# Reshaping a helical minibinder against a winged helix-turn-helix regulator

The starting design was a 63-residue minibinder with two helices, both lying against a helical surface of its target, a winged helix-turn-helix transcriptional regulator from Hyphomicrobiales.

Target sequence: MDAKATPGQPEFDAAELDEMSKNARQASDFLKAMSHEHRLMILCLLMQQERTVSELESMLGIRQSNVSQQLQRLRGERLVATRRDGKQVYYILASEEARAVIGVLYDLFCSKLIESCKPASH

Starting binder sequence: SSAELDEIEQALEELLAILIQAAAAAEDPEEGRRKAASAIRWVREILRQVREMKRREEEEEEQ

On the binder's first helix, Ile8, Leu12, Leu15, Leu19 and Ala22 met the target's Ser28, Leu31, Val101, Val104 and Leu108, respectively. The second helix began with a salt bridge from Lys35 to the target's Asp107 and continued through Ala39, Trp42, Ile46, Gln49, Glu52, Met53 and Arg56, ending up beside the target's Leu17, Met20 and Ser21.

All structures and binding effects described here were computed, and none was measured in the lab. Each mutant was built from the best design so far and compared with it, and every swap refers to a binder residue.

## p.Glu4Pro + p.Glu52Trp

Glu4, near the start of the first helix, had no lasting contact with the target, while Glu52, on the second, rested against the target's Met20. Swapping them for proline and tryptophan was predicted to weaken binding, and the mutant could not be placed reliably on the target. Proline can disturb a helix, and tryptophan may have been too large to sit beside Met20, but either swap could have been responsible.

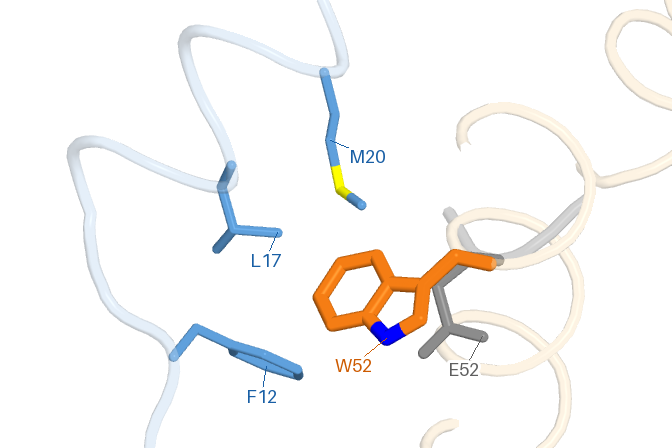
The p.Glu52Trp swap near the target's Phe12, Leu17 and Met20, with the old side chain in gray, the new one in orange and target residues in blue. The close-ups each come from a single predicted structure, whose polar contacts are dashed; the description keeps to bonds found in a majority of the models.

## p.Glu4His + p.Gln49Glu

Here the noncontacting Glu4 became histidine. Its partner in the mutant was a glutamate replacing Gln49, which lay against the target's Met20 and hydrogen-bonded to Asn23. The pair was predicted to destabilize the complex, and no trustworthy pose emerged. Glutamate has nearly the shape of glutamine, but it cannot donate a hydrogen bond when charged and is costlier to bury. That is a plausible explanation, although the histidine was never tested separately.

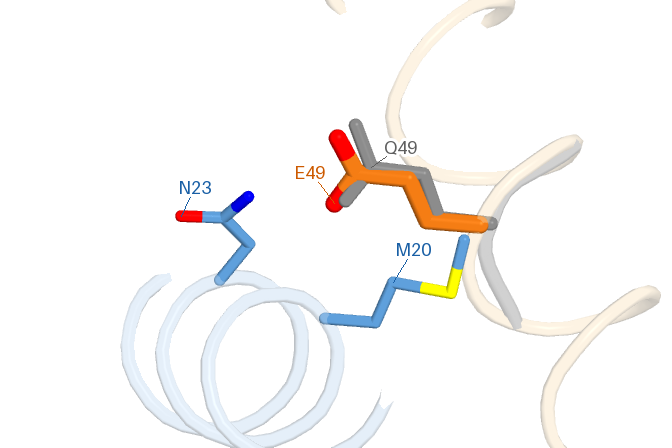
The p.Gln49Glu swap, overlaid on the earlier design's pose, beside the target's Met20 and Asn23.

## p.Ala11Ser + p.Ala39Leu

Ala11, on the first helix, only grazed the target's Leu31, whereas Ala39, on the second, sat against the target's Ala100 and Val101. With serine and leucine in their places, binding was predicted to weaken and the binder's position became uncertain. Serine is less favorable in a helix than alanine, and leucine needs considerably more room, so both swaps carried a possible cost.

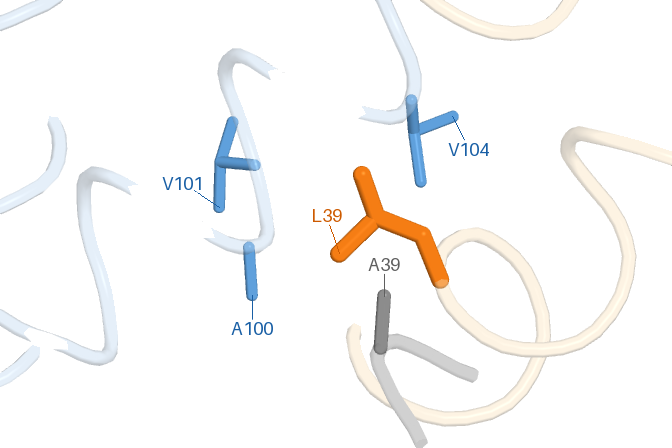
The p.Ala39Leu swap with the target's Ala100, Val101 and Val104.

## p.Leu19Trp

Leu19 reached from the first helix to the target's Val104. A tryptophan here was predicted to destabilize the complex. The model offered no dependable arrangement for this mutant, so the reason is an inference: a broad, rigid indole ring probably did not fit where leucine had met the target helix, even though both side chains are hydrophobic.

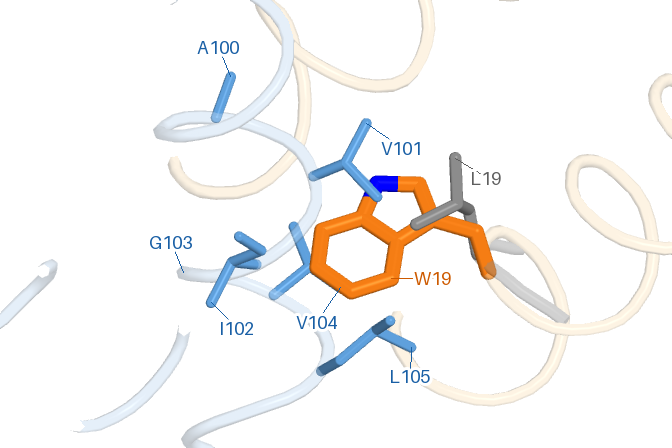
The p.Leu19Trp swap, overlaid on the earlier design's pose, with target residues Ala100 through Leu105.

## p.Trp42Leu

Trp42, in the middle of the second helix, touched the target's Ala27, Phe30, Glu97 and Val101, bridging two stretches that are far apart in sequence. Replacing it with leucine was predicted to weaken binding and left the pose unresolved. Leucine most likely could not span the surface that the indole had covered. Hydrophobic character alone did not seem to be enough at this position.

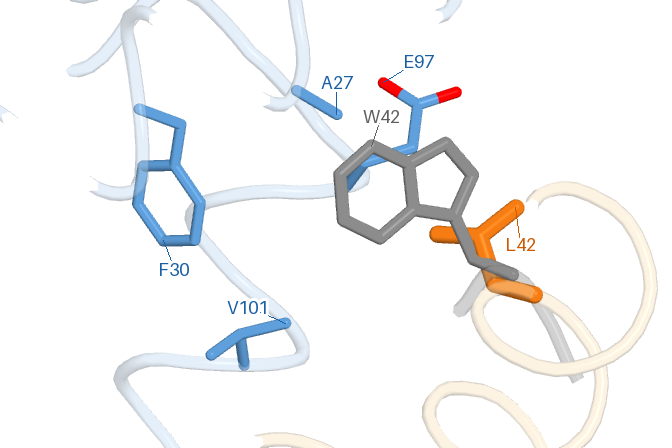
The p.Trp42Leu swap, overlaid on the earlier design's pose, among the target's Ala27, Phe30, Glu97 and Val101.

## p.Lys35Tyr + p.Arg56Lys

These swaps lay at opposite ends of the second helix's binding face, where Lys35 paired with the target's Asp107 and Arg56 leaned on the target's Leu17. Together they were predicted to destabilize the complex, with no reliable placement of the binder. Tyrosine cannot form a salt bridge, and lysine keeps arginine's charge but lacks its flat guanidinium group. This mutant could not show which difference mattered.

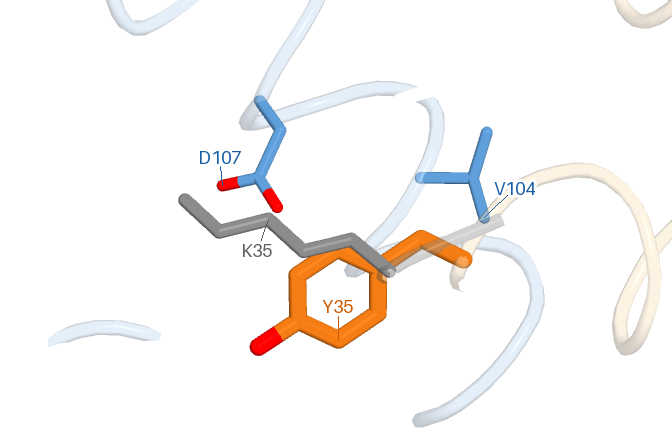
The p.Lys35Tyr swap next to the target's Val104 and Asp107.

## p.Ala39Phe

Ala39, the small residue facing the target's Ala100 and Val101, was now changed on its own. Phenylalanine was predicted to weaken binding, and the mutant had no convincing pose. Taken with the earlier mutant carrying leucine here, this suggested that the helices approach too closely for a large side chain. An alanine at an interface does not necessarily mark space waiting to be filled.

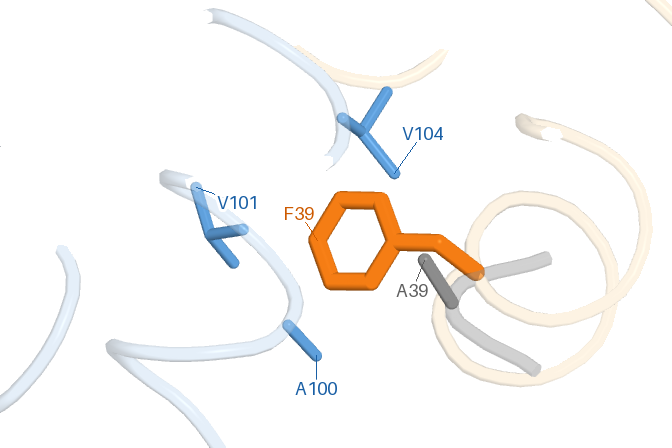
The p.Ala39Phe swap facing the target's Ala100, Val101 and Val104.

## p.Ala11Val

Valine replaced Ala11, which had made only slight contact with the target's Leu31. The swap was predicted to destabilize the complex, and the binder could not be positioned with confidence. So faint an original contact explains little. One possibility is that valine, like the serine tried earlier, supported the helix less well than alanine. The starting design remained the best design so far.

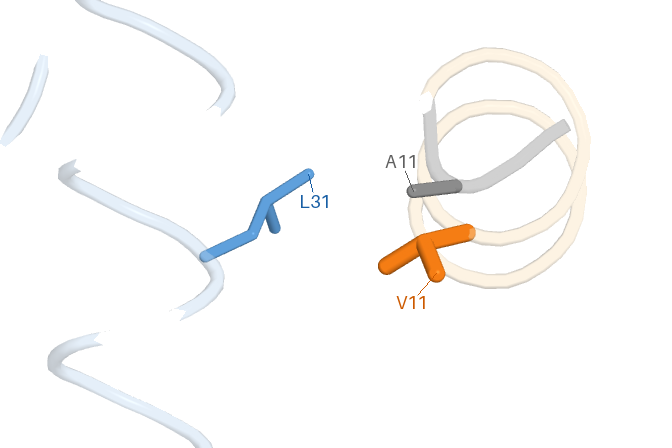
The p.Ala11Val swap near the target's Leu31.

## p.Met53Ile

Met53, late in the second helix, lay against the target's Met20 and Ser21. Changing it to isoleucine was predicted to strengthen binding. Ile53 kept the contact with Met20 and gave up the one with Ser21, so added contacts did not account for the gain. A compact, less flexible hydrophobic side chain may have paid a smaller price for settling against Met20. This mutant became the best design so far, and Ile53 was carried forward.

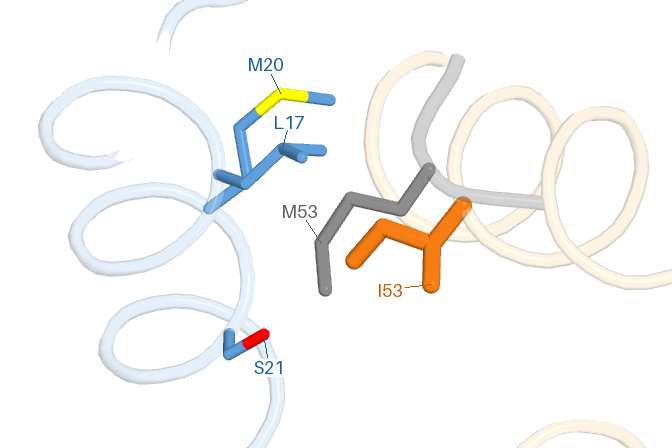
The p.Met53Ile swap with the target's Leu17, Met20 and Ser21.

## p.Leu12Phe

The binder's Leu12 met the target's Leu31 from the first helix. With phenylalanine there, the prediction was for weaker binding. The new ring touched the target's Ala27 as well as Leu31, and the binder's Ile46 also picked up a contact with Ala27. These additions did not explain the decline, though the ring may have fitted less comfortably than leucine. The swap was dropped despite touching more of the target.

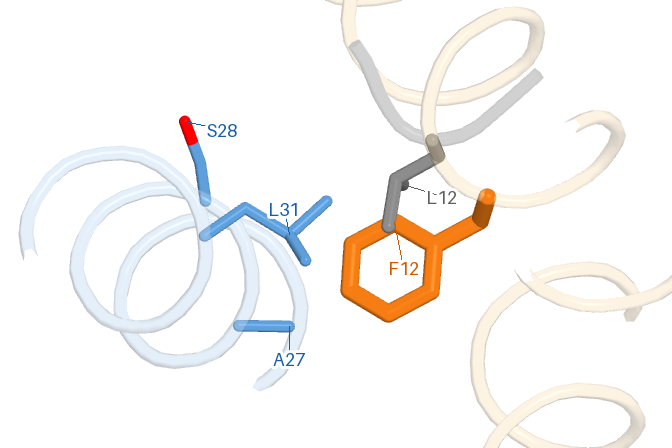
The p.Leu12Phe swap beside the target's Ala27, Ser28 and Leu31.

## p.Ala11Thr + p.Ala22Gly

Two alanines of the first helix changed together: Ala11, which brushed the target's Leu31, and Ala22, which rested on the target's Leu108. The mutant was predicted to destabilize the complex severely, and its pose was unreliable. Threonine and glycine both favor helices less than alanine does, and glycine also removes the methyl group that met Leu108. A less stable helix would fit all the swaps tried at position 11, but the share of each swap here is unknown.

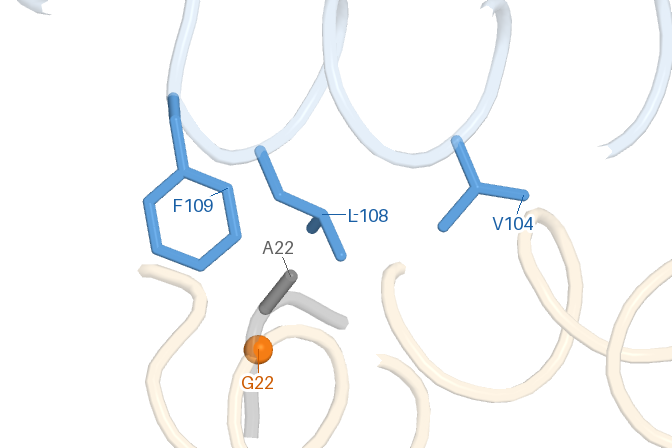
The p.Ala22Gly swap near the target's Val104, Leu108 and Phe109.

## p.Ile8Leu + p.Ala26Ser

Ile8 touched the target's Ser28 from early in the first helix, and the binder's Ala26 sat in the connecting loop with no consistent target contact. This combination was predicted to strengthen binding greatly. Leu8 reached the target's Ala24 as well as Ser28, while Ser26 still made no lasting contact. Elsewhere, the binder's Ala22 lost touch with Leu108, and its Lys35 no longer formed the salt bridge to Asp107.

Leucine branches farther from the backbone than isoleucine, which may have suited both the helix and the shallow surface formed by these small target residues. Serine could also have helped by shaping the loop, so neither swap can take the credit alone. Both joined Ile53 in the best design so far.

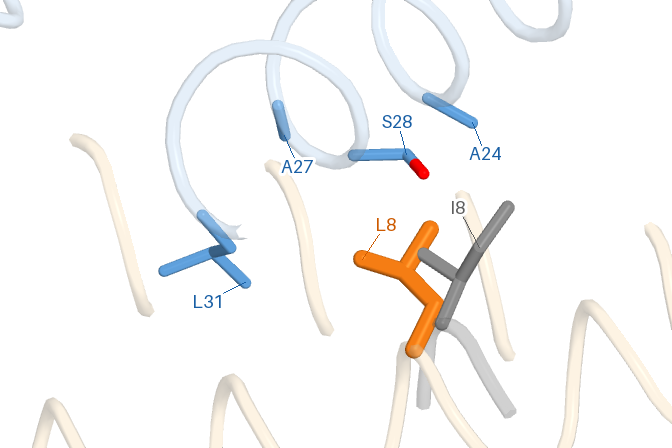
The p.Ile8Leu swap with the target's Ala24, Ala27, Ser28 and Leu31.

## p.Arg56Lys

In the best design so far, the binder's Arg56 only skimmed the target's Phe12. Lysine, now introduced alone, was predicted to weaken binding sharply. Lys56 made glancing contacts with the target's Glu11 and Leu17. Farther away, the binder's Ala22 regained Leu108, while its Leu19 lost a contact it had acquired with the target's Leu105.

The light local contacts did not explain so large an effect, though the distant changes hinted that the binder had shifted. Both mutants containing Lys56 had fared worse, suggesting that positive charge alone could not stand in for arginine.

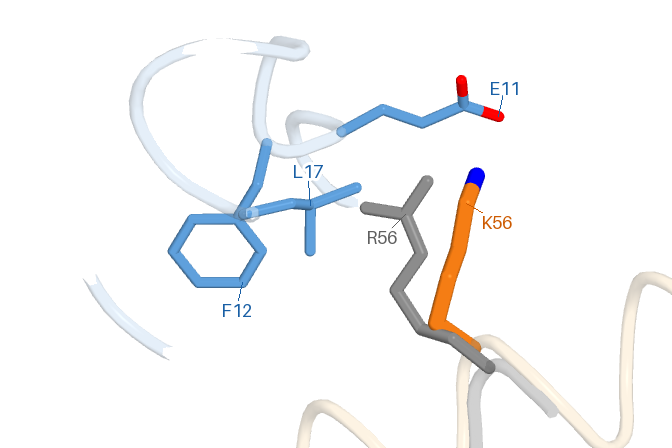
The p.Arg56Lys swap near the target's Glu11, Phe12 and Leu17.

## p.Leu12Phe + p.Leu15Phe

The binder's Leu12 and Leu15, a helical turn apart, touched the target's Leu31 and Val101, respectively. Making both phenylalanine was predicted to destabilize the complex substantially, and no credible pose was found. Two neighboring rings may have crowded a surface that accommodated leucines. Phe12 had already been unfavorable in an earlier binder, but the effect of Phe15 was never isolated.

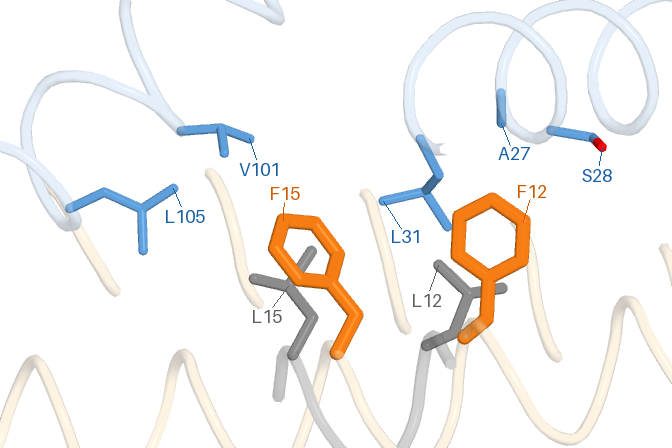
The p.Leu12Phe + p.Leu15Phe swaps with the target's Ala27, Ser28, Leu31, Val101 and Leu105.

## p.Ile18Met

Ile18, on the first helix, came just within reach of the target's Leu105. Methionine in its place was predicted to stabilize the complex. Met18 settled against Leu105 and extended to the target's Phe109. Its longer, unbranched side chain could probably follow this hydrophobic patch more closely, and methionine's sulfur often interacts well with aromatic rings. The swap was added to the best design so far.

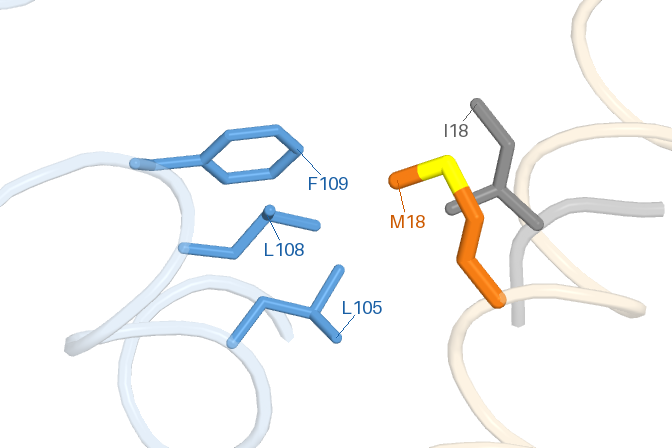
The p.Ile18Met swap beside the target's Leu105, Leu108 and Phe109.

## p.Ile53Glu

By this stage the binder's Ile53 lay against both Leu17 and Met20 of the target. Glutamate here was predicted to weaken binding by a wide margin, leaving the binder's placement in doubt. A carboxylate pressed against these nonpolar side chains would lose water without gaining a partner. That reading agreed with the better predictions for methionine and isoleucine, and Ile53 was kept.

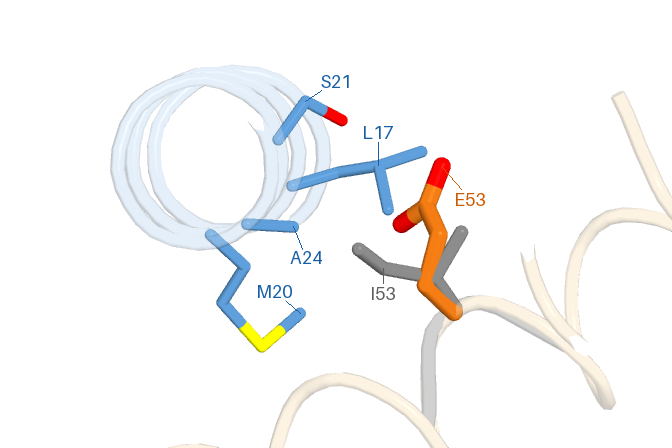
The p.Ile53Glu swap, overlaid on the earlier design's pose, with the target's Leu17, Met20, Ser21 and Ala24.

## The resulting design

The best design overall carried p.Ile8Leu + p.Ile18Met + p.Ala26Ser + p.Met53Ile. It was predicted to bind much more strongly than the starting design, and its interface was modelled with confidence.

Final binder sequence: SSAELDELEQALEELLAMLIQAAAASEDPEEGRRKAASAIRWVREILRQVREIKRREEEEEEQ

Most of the original contacts survived. The binder's Leu19 now touched the target's Val101, Val104 and Leu105, its Ala36 met Val104, and its Arg56 formed a salt bridge with the target's Glu16.

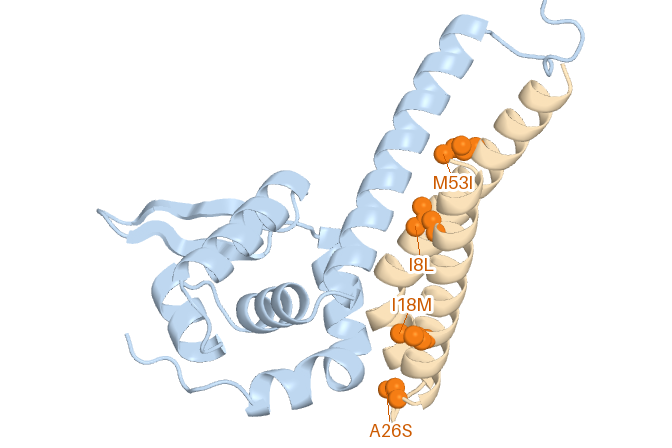
The whole final complex, with the target in pale blue, the binder in pale orange and side chains that differ from the start as orange spheres.

## What this target wants from a binder

The predictions favor a largely hydrophobic face with side chains sized to each site. On the binder's first helix, that means leucines at 12, 15 and 19 against the target's Leu31, Val101, Val104 and Leu105, and a flexible methionine at 18 reaching Leu105 and Phe109. Leu8, facing the target's Ala24 and Ser28, was favored in combination with Ser26 in the binder's loop.

On the second helix, they favor a small alanine at 39 against the target's Ala100 and Val101, a broad tryptophan at 42 spanning Ala27, Phe30, Glu97 and Val101, and a compact isoleucine at 53 against Leu17 and Met20. Arginine is preferred to lysine at 56, near the target's Glu16. The binder's Gln49 supplies a hydrogen bond to Asn23 and seems worth keeping, whereas the salt bridge from its Lys35 to Asp107 appears dispensable.

The predictions argue against aromatic bulk at binder positions 12, 19 and 39, shrinking Trp42, placing a negative charge at 53, and trading Ala11 for residues less suited to a helix.